# Nanobody variants against a lactoylglutathione lyase family enzyme

The target is a catechol 2,3-dioxygenase-like lactoylglutathione lyase family enzyme from Actinomycetota.

Target sequence, possibly a single domain: MTTHLRSLHAVAIPVTDQDAALGFYRDVLGLTVSLDEHLADDFRWVEVALPDTPVRLALVRAEDGFAAGRDTGIRLMTADAAADHATLTTAGVDVGDLLLWDTAPPMFALRDPDGNTLYVMEPPA

Starting nanobody, numbered sequentially along the chain: QVKLEESGGGLVQAGGSLRLSCAASGRTSRVLAFGWFRQTPGKERELVAAIPRYFSVTHYADSVKGRFTISRDNAKSTVYLQMNSLKPEDTAVYYCAAYKRGSEWKYWGPGTQVTVSS

Here is the predicted structure of the unmutated complex.
């Protein structure tokens, strides 16, 4: 071991409108705002936190070189993927099919208001 | 608690380049971002560029996009502003600043003059 890495602090998600993004991540997904600082009129730093981990999702204004509408690769853990899939479908969220494979935990994709893709999954068995 | 000191200002011809440096010392644990501001007489300070502490996604004022680059050397505790294709309207006092979490831009350097002649 040649490093002293400990944990993941944050992952950035490019968004075009941080208030709209909060409407999704805070109000629809139920995450909490852990940081909301206006560094300038057109420069706002927003982070949302998951319930049981220090890891943050940073909602960063999209720009050249960090465009919105990407597959983020982020997997969010849930206790009940089928229930979340039904809830998010009813809320009008763009969700993919609930995948129920014999060899993998239930999971599905979702898209935020900017078309960024995230995944929701149950813990591996 | 954070001390900032700029260097690298001076006189340069239009179209030229300068690199400003900002040495940061003290307790930076609550600093979320470093930035460069500029001010001309009679006007308010204008944010020119900012670099978040945790991410390389930088912020630029529209008037400098494509010409200025902010960067950070953590080993030297130094923030840089590379200014290319300088114009007379870039003439200003440039200030290094640090944004304290839960506050506004709290820490400021004394400023360095940049003068761009036509």
């Amino acid at each position: 071991m040649t490093t002293h890495l400990r944990s993941l602090h944050a992952v950035a998600i490019p968004v075009t409108d941080q208030d709209a993004a909060l409407g999704f991540y805070r109000d629809v997904l139920g995450l909490t705002v852990s940081l909301d600082e206006h560094l300038a009129d057109d420069f706002r730093w927003v982070e949302v936190a998951l319930p049981d981990t220090p890891v943050r999702l940073a909602l960063v204004r999209a720009e050249d070189g960090f465009a919105a509408g990407r597959d983020t690769g982020i997997r969010l853990m849930t206790a009940d993927a089928a229930a979340d899939h039904a809830t998010l479908t009813t809320a009008g969220v763009d969700v993919g099919d609930l995948l129920l494979w014999d060899t993998a935990p239930p999971m599905f994709a979702l898209r935020d208001p900017d078309g960024n893709t995230l995944y929701v999954m149950e813990p591996p068995a | 608690q954070v001390k900032l000191e700029e260097s690298g200002g001076g006189l340069v011809q239009a179209g030229g380049s300068l690199r400003l440096s900002c040495a940061a010392s003290g307790r930076t644990s609550r600093v979320l971002a470093f930035g460069w501001f500029r001010q001309t007489p009679g006007k308010e300070r204008e944010l020119v560029a900012a670099i978040p502490r945790y991410f390389s996604v930088t912020h630029y004022a529209d008037s400098v996009k494509g010409r200025f680059t902010i960067s950070r050397d953590n080993a030297k505790s130094t923030v840089y502003l590379q200014m290319n294709s300088l114009k007379p309207e870039d003439t200003a006092v440039y200030y290094c600043a640090a944004y304290k979490r839960g506050s506004e831009w709290k820490y400021w350097g004394p400023g360095t003059q940049v003068t761009v002649s036509s």

Every structure and binding outcome described here is predicted by computation rather than measured.

1. L32Y, in the nanobody's CDR1, underperforms the starting design in silico. The change replaces a branched aliphatic side chain with a larger aromatic ring bearing a hydroxyl. Neither version can be placed reliably on the target, so there are no contacts to explain the loss. The starting design remains the baseline, the best design so far and the one that receives the next change.

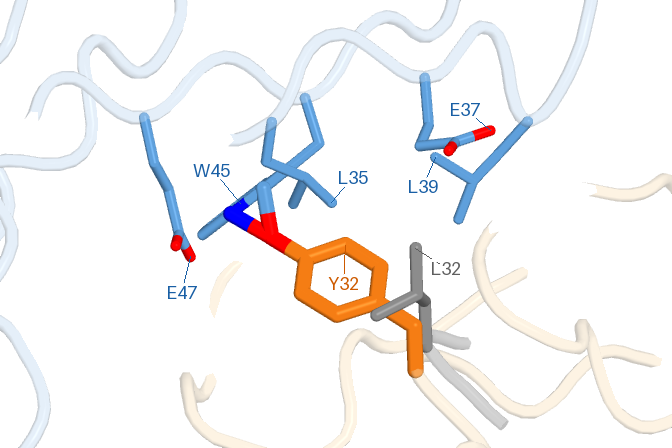
Close-up of L32Y, with the old side chain in gray, the new one in orange and target residues L35, E37, L39, W45 and E47 in blue. The close-ups each come from a single predicted structure, whose polar contacts are dashed; some don't hold up in repeat predictions, and the text doesn't count them.

2. Y54S, in CDR2, leaves predicted affinity about the same. Serine keeps a hydroxyl but gives up the ring, and it only grazes target H9 and W45. Because the baseline has no dependable placement, the tyrosine's contacts are unknown and the two cannot be compared directly. The change is not kept.

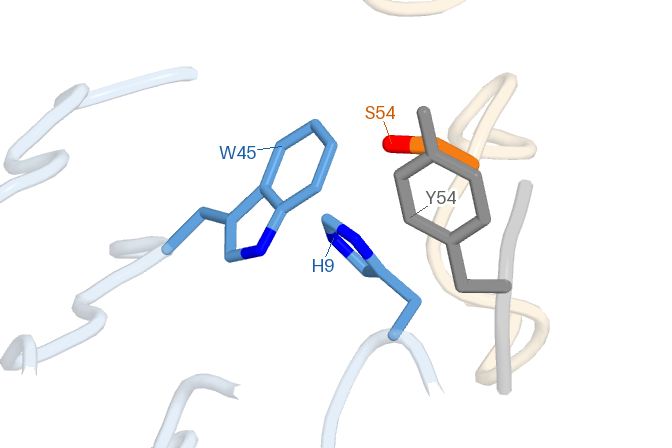
Y54S shown with target residues H9 and W45.

3. With R101P in CDR3, the nanobody is predicted to bind more tightly. Its position on the target is uncertain with arginine, whereas the variant has a defined binding mode in which the proline rests against L35 and E37 on a target strand. Proline is compact and restricts the backbone, so it may steady the loop while offering a small nonpolar surface to the target leucine. The positively charged arginine does less well despite the acidic target residue at this site. R101P becomes part of the baseline.

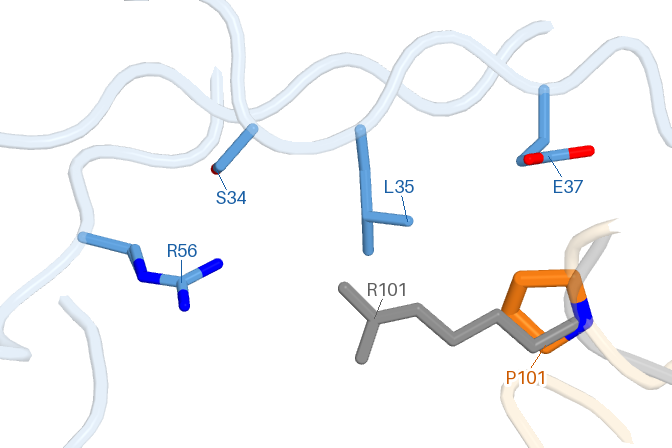
R101P shown with target residues S34, L35, E37 and R56.

4. Predicted affinity decreases with V57T in CDR2. In the baseline, the valine lies against target V60, a pairing of two nonpolar side chains, but with threonine the complex is no longer modelled with confidence. The two residues have nearly the same shape and differ by a hydroxyl in place of a methyl group, which suggests that added polarity is the cost. The baseline keeps V57.

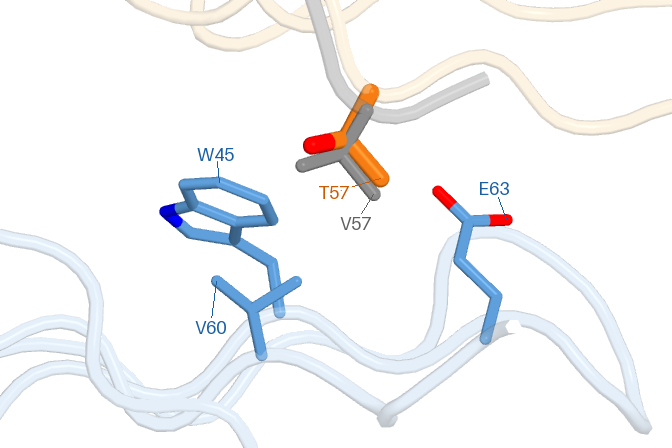
The V57T change alongside target W45, V60 and E63.

5. Y99F, in CDR3, performs about as well as the baseline in silico. The tyrosine packs against target E37, H38 and L39 and forms a hydrogen bond to E37. Phenylalanine loses that bond but touches the same residues. The ring therefore appears to matter more than the hydroxyl, perhaps because the target glutamate can bond to water instead. With no gain from the change, Y99 stays.

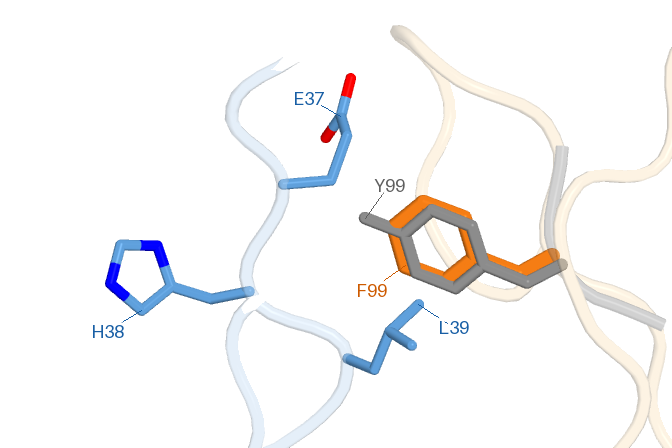
Y99F with E37, H38 and L39 of the target.

6. The CDR3 variant P101F is predicted to bind far more weakly. The proline's contacts with target L35 and E37 give way to a complex with no reliable arrangement. Phenylalanine is also nonpolar, so hydrophobicity alone does not seem to be enough here. Its bulk, the loss of proline's backbone constraint, or both could be responsible. The baseline is unchanged.

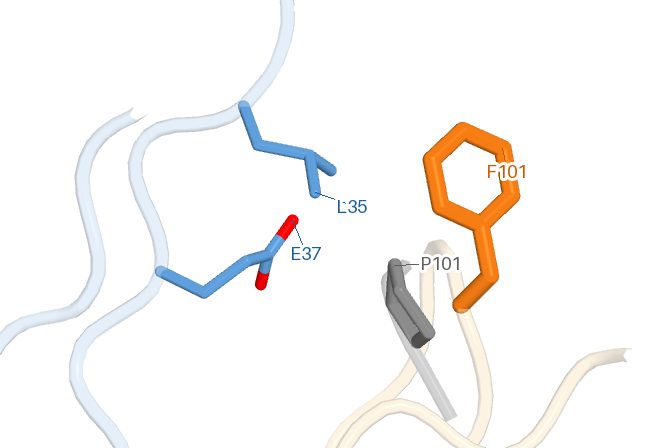
P101F laid onto the baseline's pose, with target L35 and E37 drawn.

7. P101E, at the same position, underperforms in silico. Where proline sits against target L35 and E37, the glutamate variant has no trustworthy placement. A flexible, negatively charged side chain is plausibly a poor neighbour for both a leucine and another glutamate, and the loop again loses its proline. Charge repulsion need not be the whole explanation, since arginine and phenylalanine also trail proline. P101 is retained.

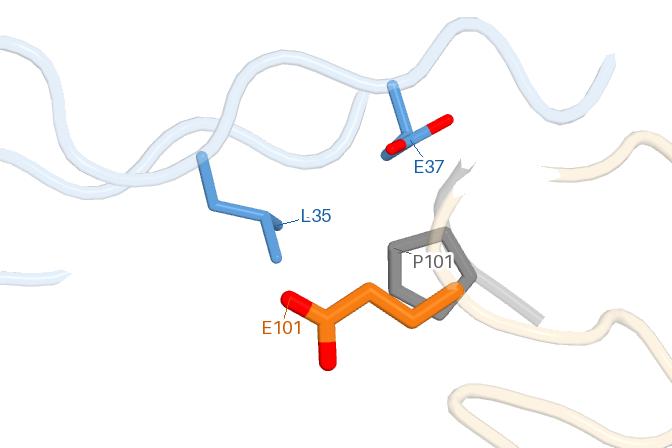
Close-up of P101E with target residues L35 and E37.

8. F55M, in CDR2, decreases predicted affinity. The phenylalanine covers a nonpolar patch formed by target A10, A12, W45 and A58, where the short alanine side chains leave room for a ring. With methionine, the nanobody's placement becomes uncertain. Methionine is similarly hydrophobic but more flexible, so one possible reading is that this particular baseline depends on the rigid ring to settle onto the target. F55 stays.

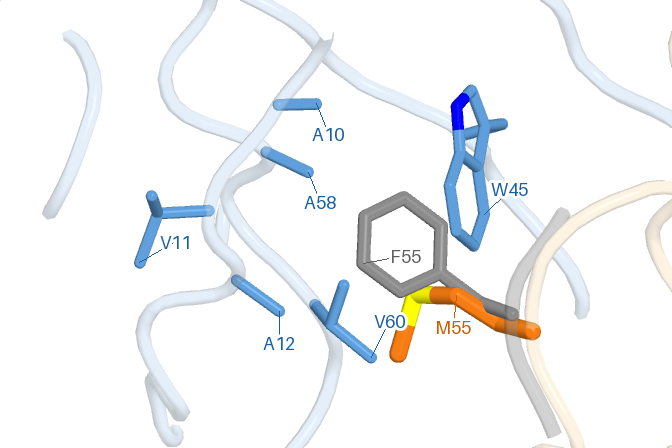
F55M among target residues A10, V11, A12, W45, A58 and V60.

9. F55W underperforms the baseline in silico by a wide margin. Tryptophan keeps this CDR2 position aromatic, yet no dependable binding mode replaces the phenylalanine's fit against target A10, A12, W45 and A58. The likely difficulty is size or shape. These target residues all lie in strands, which may have little freedom to move aside for a fused double ring. The change is dropped.

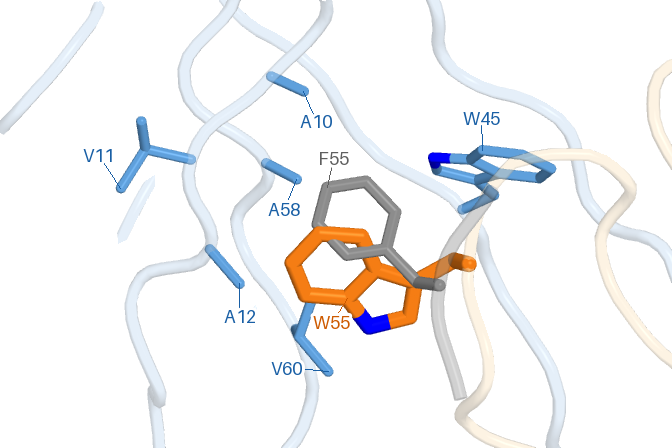
The F55W change with A10, V11, A12, W45, A58 and V60 of the target.

10. Predicted affinity decreases sharply with A50D, at the start of CDR2. The alanine touches F43 of the target, while the aspartate variant cannot be positioned with any confidence. In the baseline's arrangement, aspartate would bring a larger, charged group up against a hydrophobic ring. Stripping water from a carboxylate without giving it a polar partner is costly, which probably contributes to the loss. The baseline keeps A50.

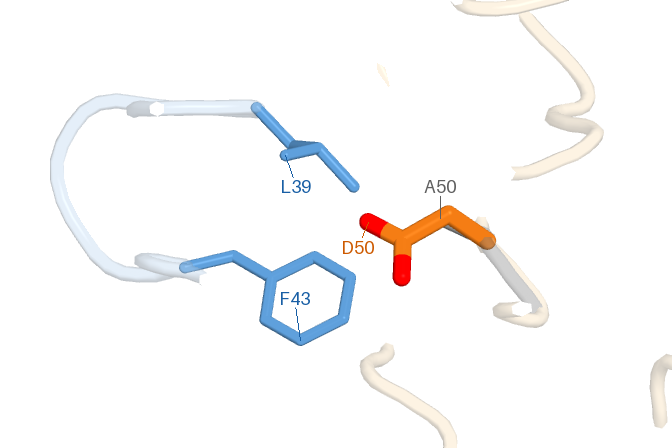
A50D laid onto the baseline's pose, with target L39 and F43 drawn.

11. With Y99W in CDR3, the nanobody is predicted to bind much more weakly. The tyrosine lies along target E37, H38 and L39 and hydrogen-bonds to E37, but the tryptophan variant yields no reliable complex. Losing the hydroxyl is unlikely to be the cause, because phenylalanine is tolerated here. More probably, the broader indole does not fit a space that suits a single ring. Y99 is retained.

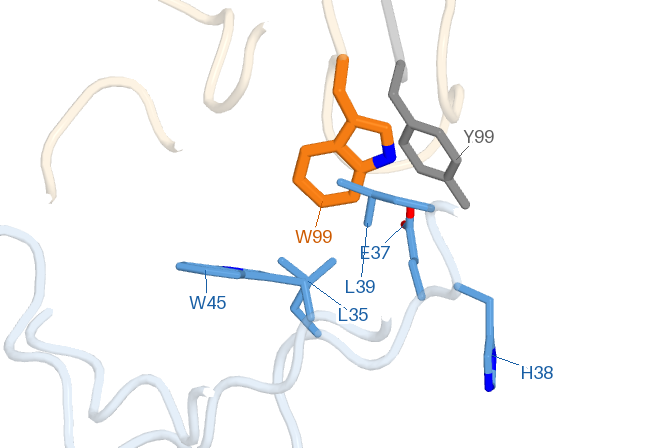
Y99W shown with target residues L35, E37, H38, L39 and W45.

12. F55R, in CDR2, brings a large decrease in predicted affinity. The baseline's packing against target A10, A12, W45 and A58 is replaced by an uncertain placement. Arginine is long and positively charged, and a patch made mostly of alanines offers little to compensate for burying that charge. The result suggests that this position needs a nonpolar side chain as well as one of suitable size. The change is not carried forward.

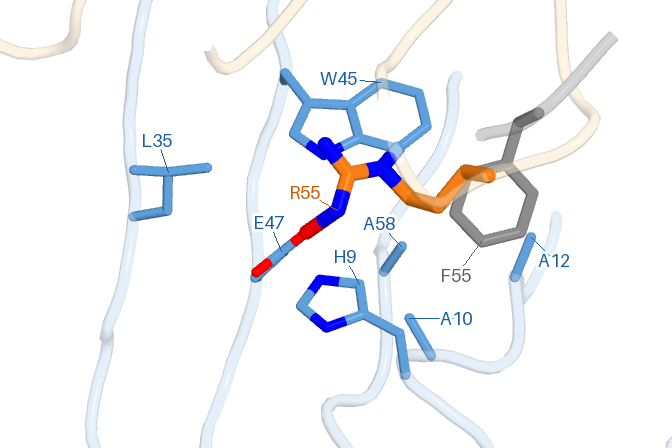
Close-up of F55R with target H9, A10, A12, L35, W45, E47 and A58.

13. P52I, in CDR2, far outperforms the baseline in silico. Isoleucine meets the same target residues as proline, F43 and W45, and the new contacts appear elsewhere in the loop: nanobody Y54 now packs against target E47, and nanobody V57 reaches target F43. The branched side chain may fill the space beside the aromatic rings better, and removing proline may let the loop settle closer to the target. This variant cannot separate the two effects. P52I joins R101P in the baseline.

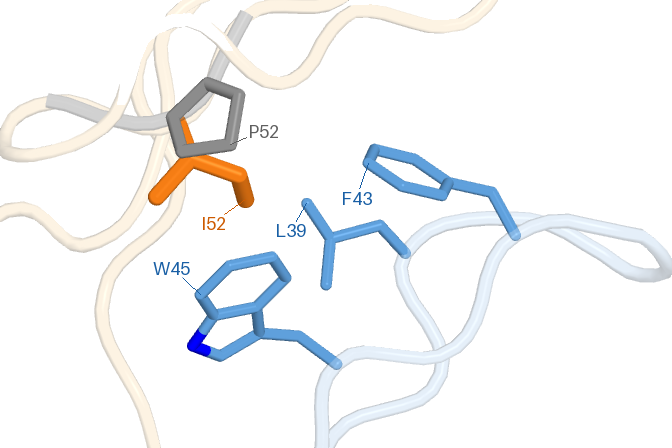
P52I alongside target residues L39, F43 and W45.

14. F55M, now made on the R101P/P52I baseline, leaves predicted affinity essentially unchanged. Methionine covers target A10, A12, W45 and A58 just as phenylalanine does, and nanobody Y54 gains a hydrogen bond to target W45. The same change underperforms in variant 8, and the only difference between the two backgrounds is P52I. A better seated CDR2 may be able to accommodate a flexible side chain that the earlier loop cannot. As there is no clear gain, F55 stays.

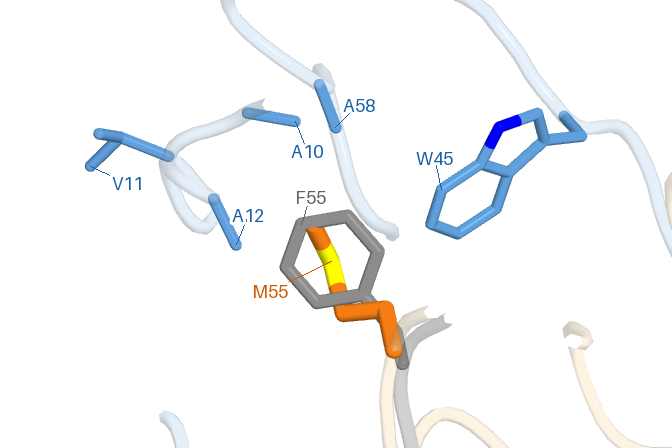
F55M shown with A10, V11, A12, W45 and A58 of the target.

15. P101H, in CDR3, is predicted to bind more weakly than the baseline. Histidine keeps the contact with target L35 but loses the proline's packing against target E37. The backbone of nanobody G102 gains a hydrogen bond to that glutamate, which apparently does not make up the difference. As with arginine, phenylalanine and glutamate, the result is consistent with a preference for proline's compact shape and restricted backbone. The change is dropped.

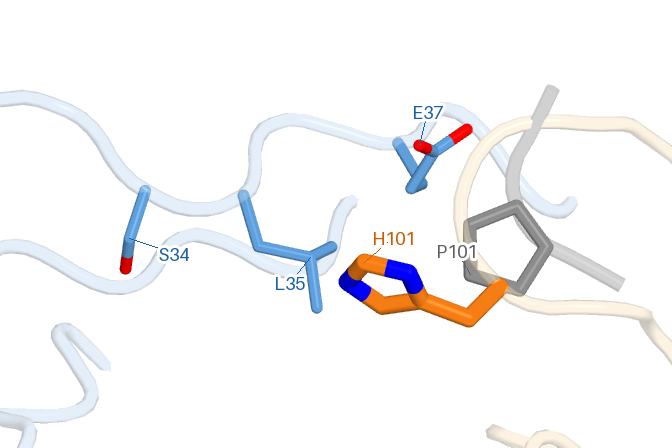
The P101H change with target residues S34, L35 and E37.

The best design overall is R101P/P52I. It is predicted to bind far more tightly than the starting nanobody, although its interface is modelled with only moderate confidence.

Final sequence: QVKLEESGGGLVQAGGSLRLSCAASGRTSRVLAFGWFRQTPGKERELVAAIIRYFSVTHYADSVKGRFTISRDNAKSTVYLQMNSLKPEDTAVYYCAAYKPGSEWKYWGPGTQVTVSS

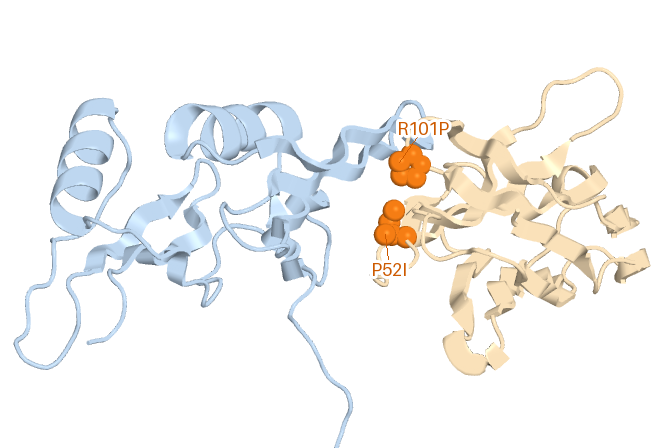
The whole final complex, with the target in pale blue, the nanobody in pale orange and the side chains changed by R101P/P52I as orange spheres.

Against this target, the predictions favor a largely nonpolar CDR2 built around target F43, W45 and the neighbouring alanine patch. Isoleucine at nanobody position 52 gives the largest predicted gain. Beside it, position 50 does better with small, uncharged alanine than with aspartate, and position 57 does better with valine than with threonine. Position 55 needs a hydrophobic side chain of moderate size to cover target A10, A12 and A58. Phenylalanine serves in both backgrounds tested, whereas methionine matches it only once I52 is present.

In CDR3, the predictions favor a single aromatic ring at position 99, either tyrosine or phenylalanine, and proline at position 101. Both lie against the target strand that runs from L35 to L39. Proline's value depends on the site, since the design benefits from gaining one at 101 and from replacing one at 52.

Other contacts complete the modelled interface, with less evidence about what they need. Nanobody L32 lies against target E37 and W45, and nanobody Y54 touches target H9 and hydrogen-bonds to E47, but both are varied only in the starting design. Nanobody H59 hydrogen-bonds to target D42, and nanobody W105 to the backbone of target L39, and neither is tested. On the nanobody, the predictions argue against charge at 50 or 55, added polarity at 57, tryptophan at 55 or 99, tyrosine at 32, and every alternative tried for the proline at 101.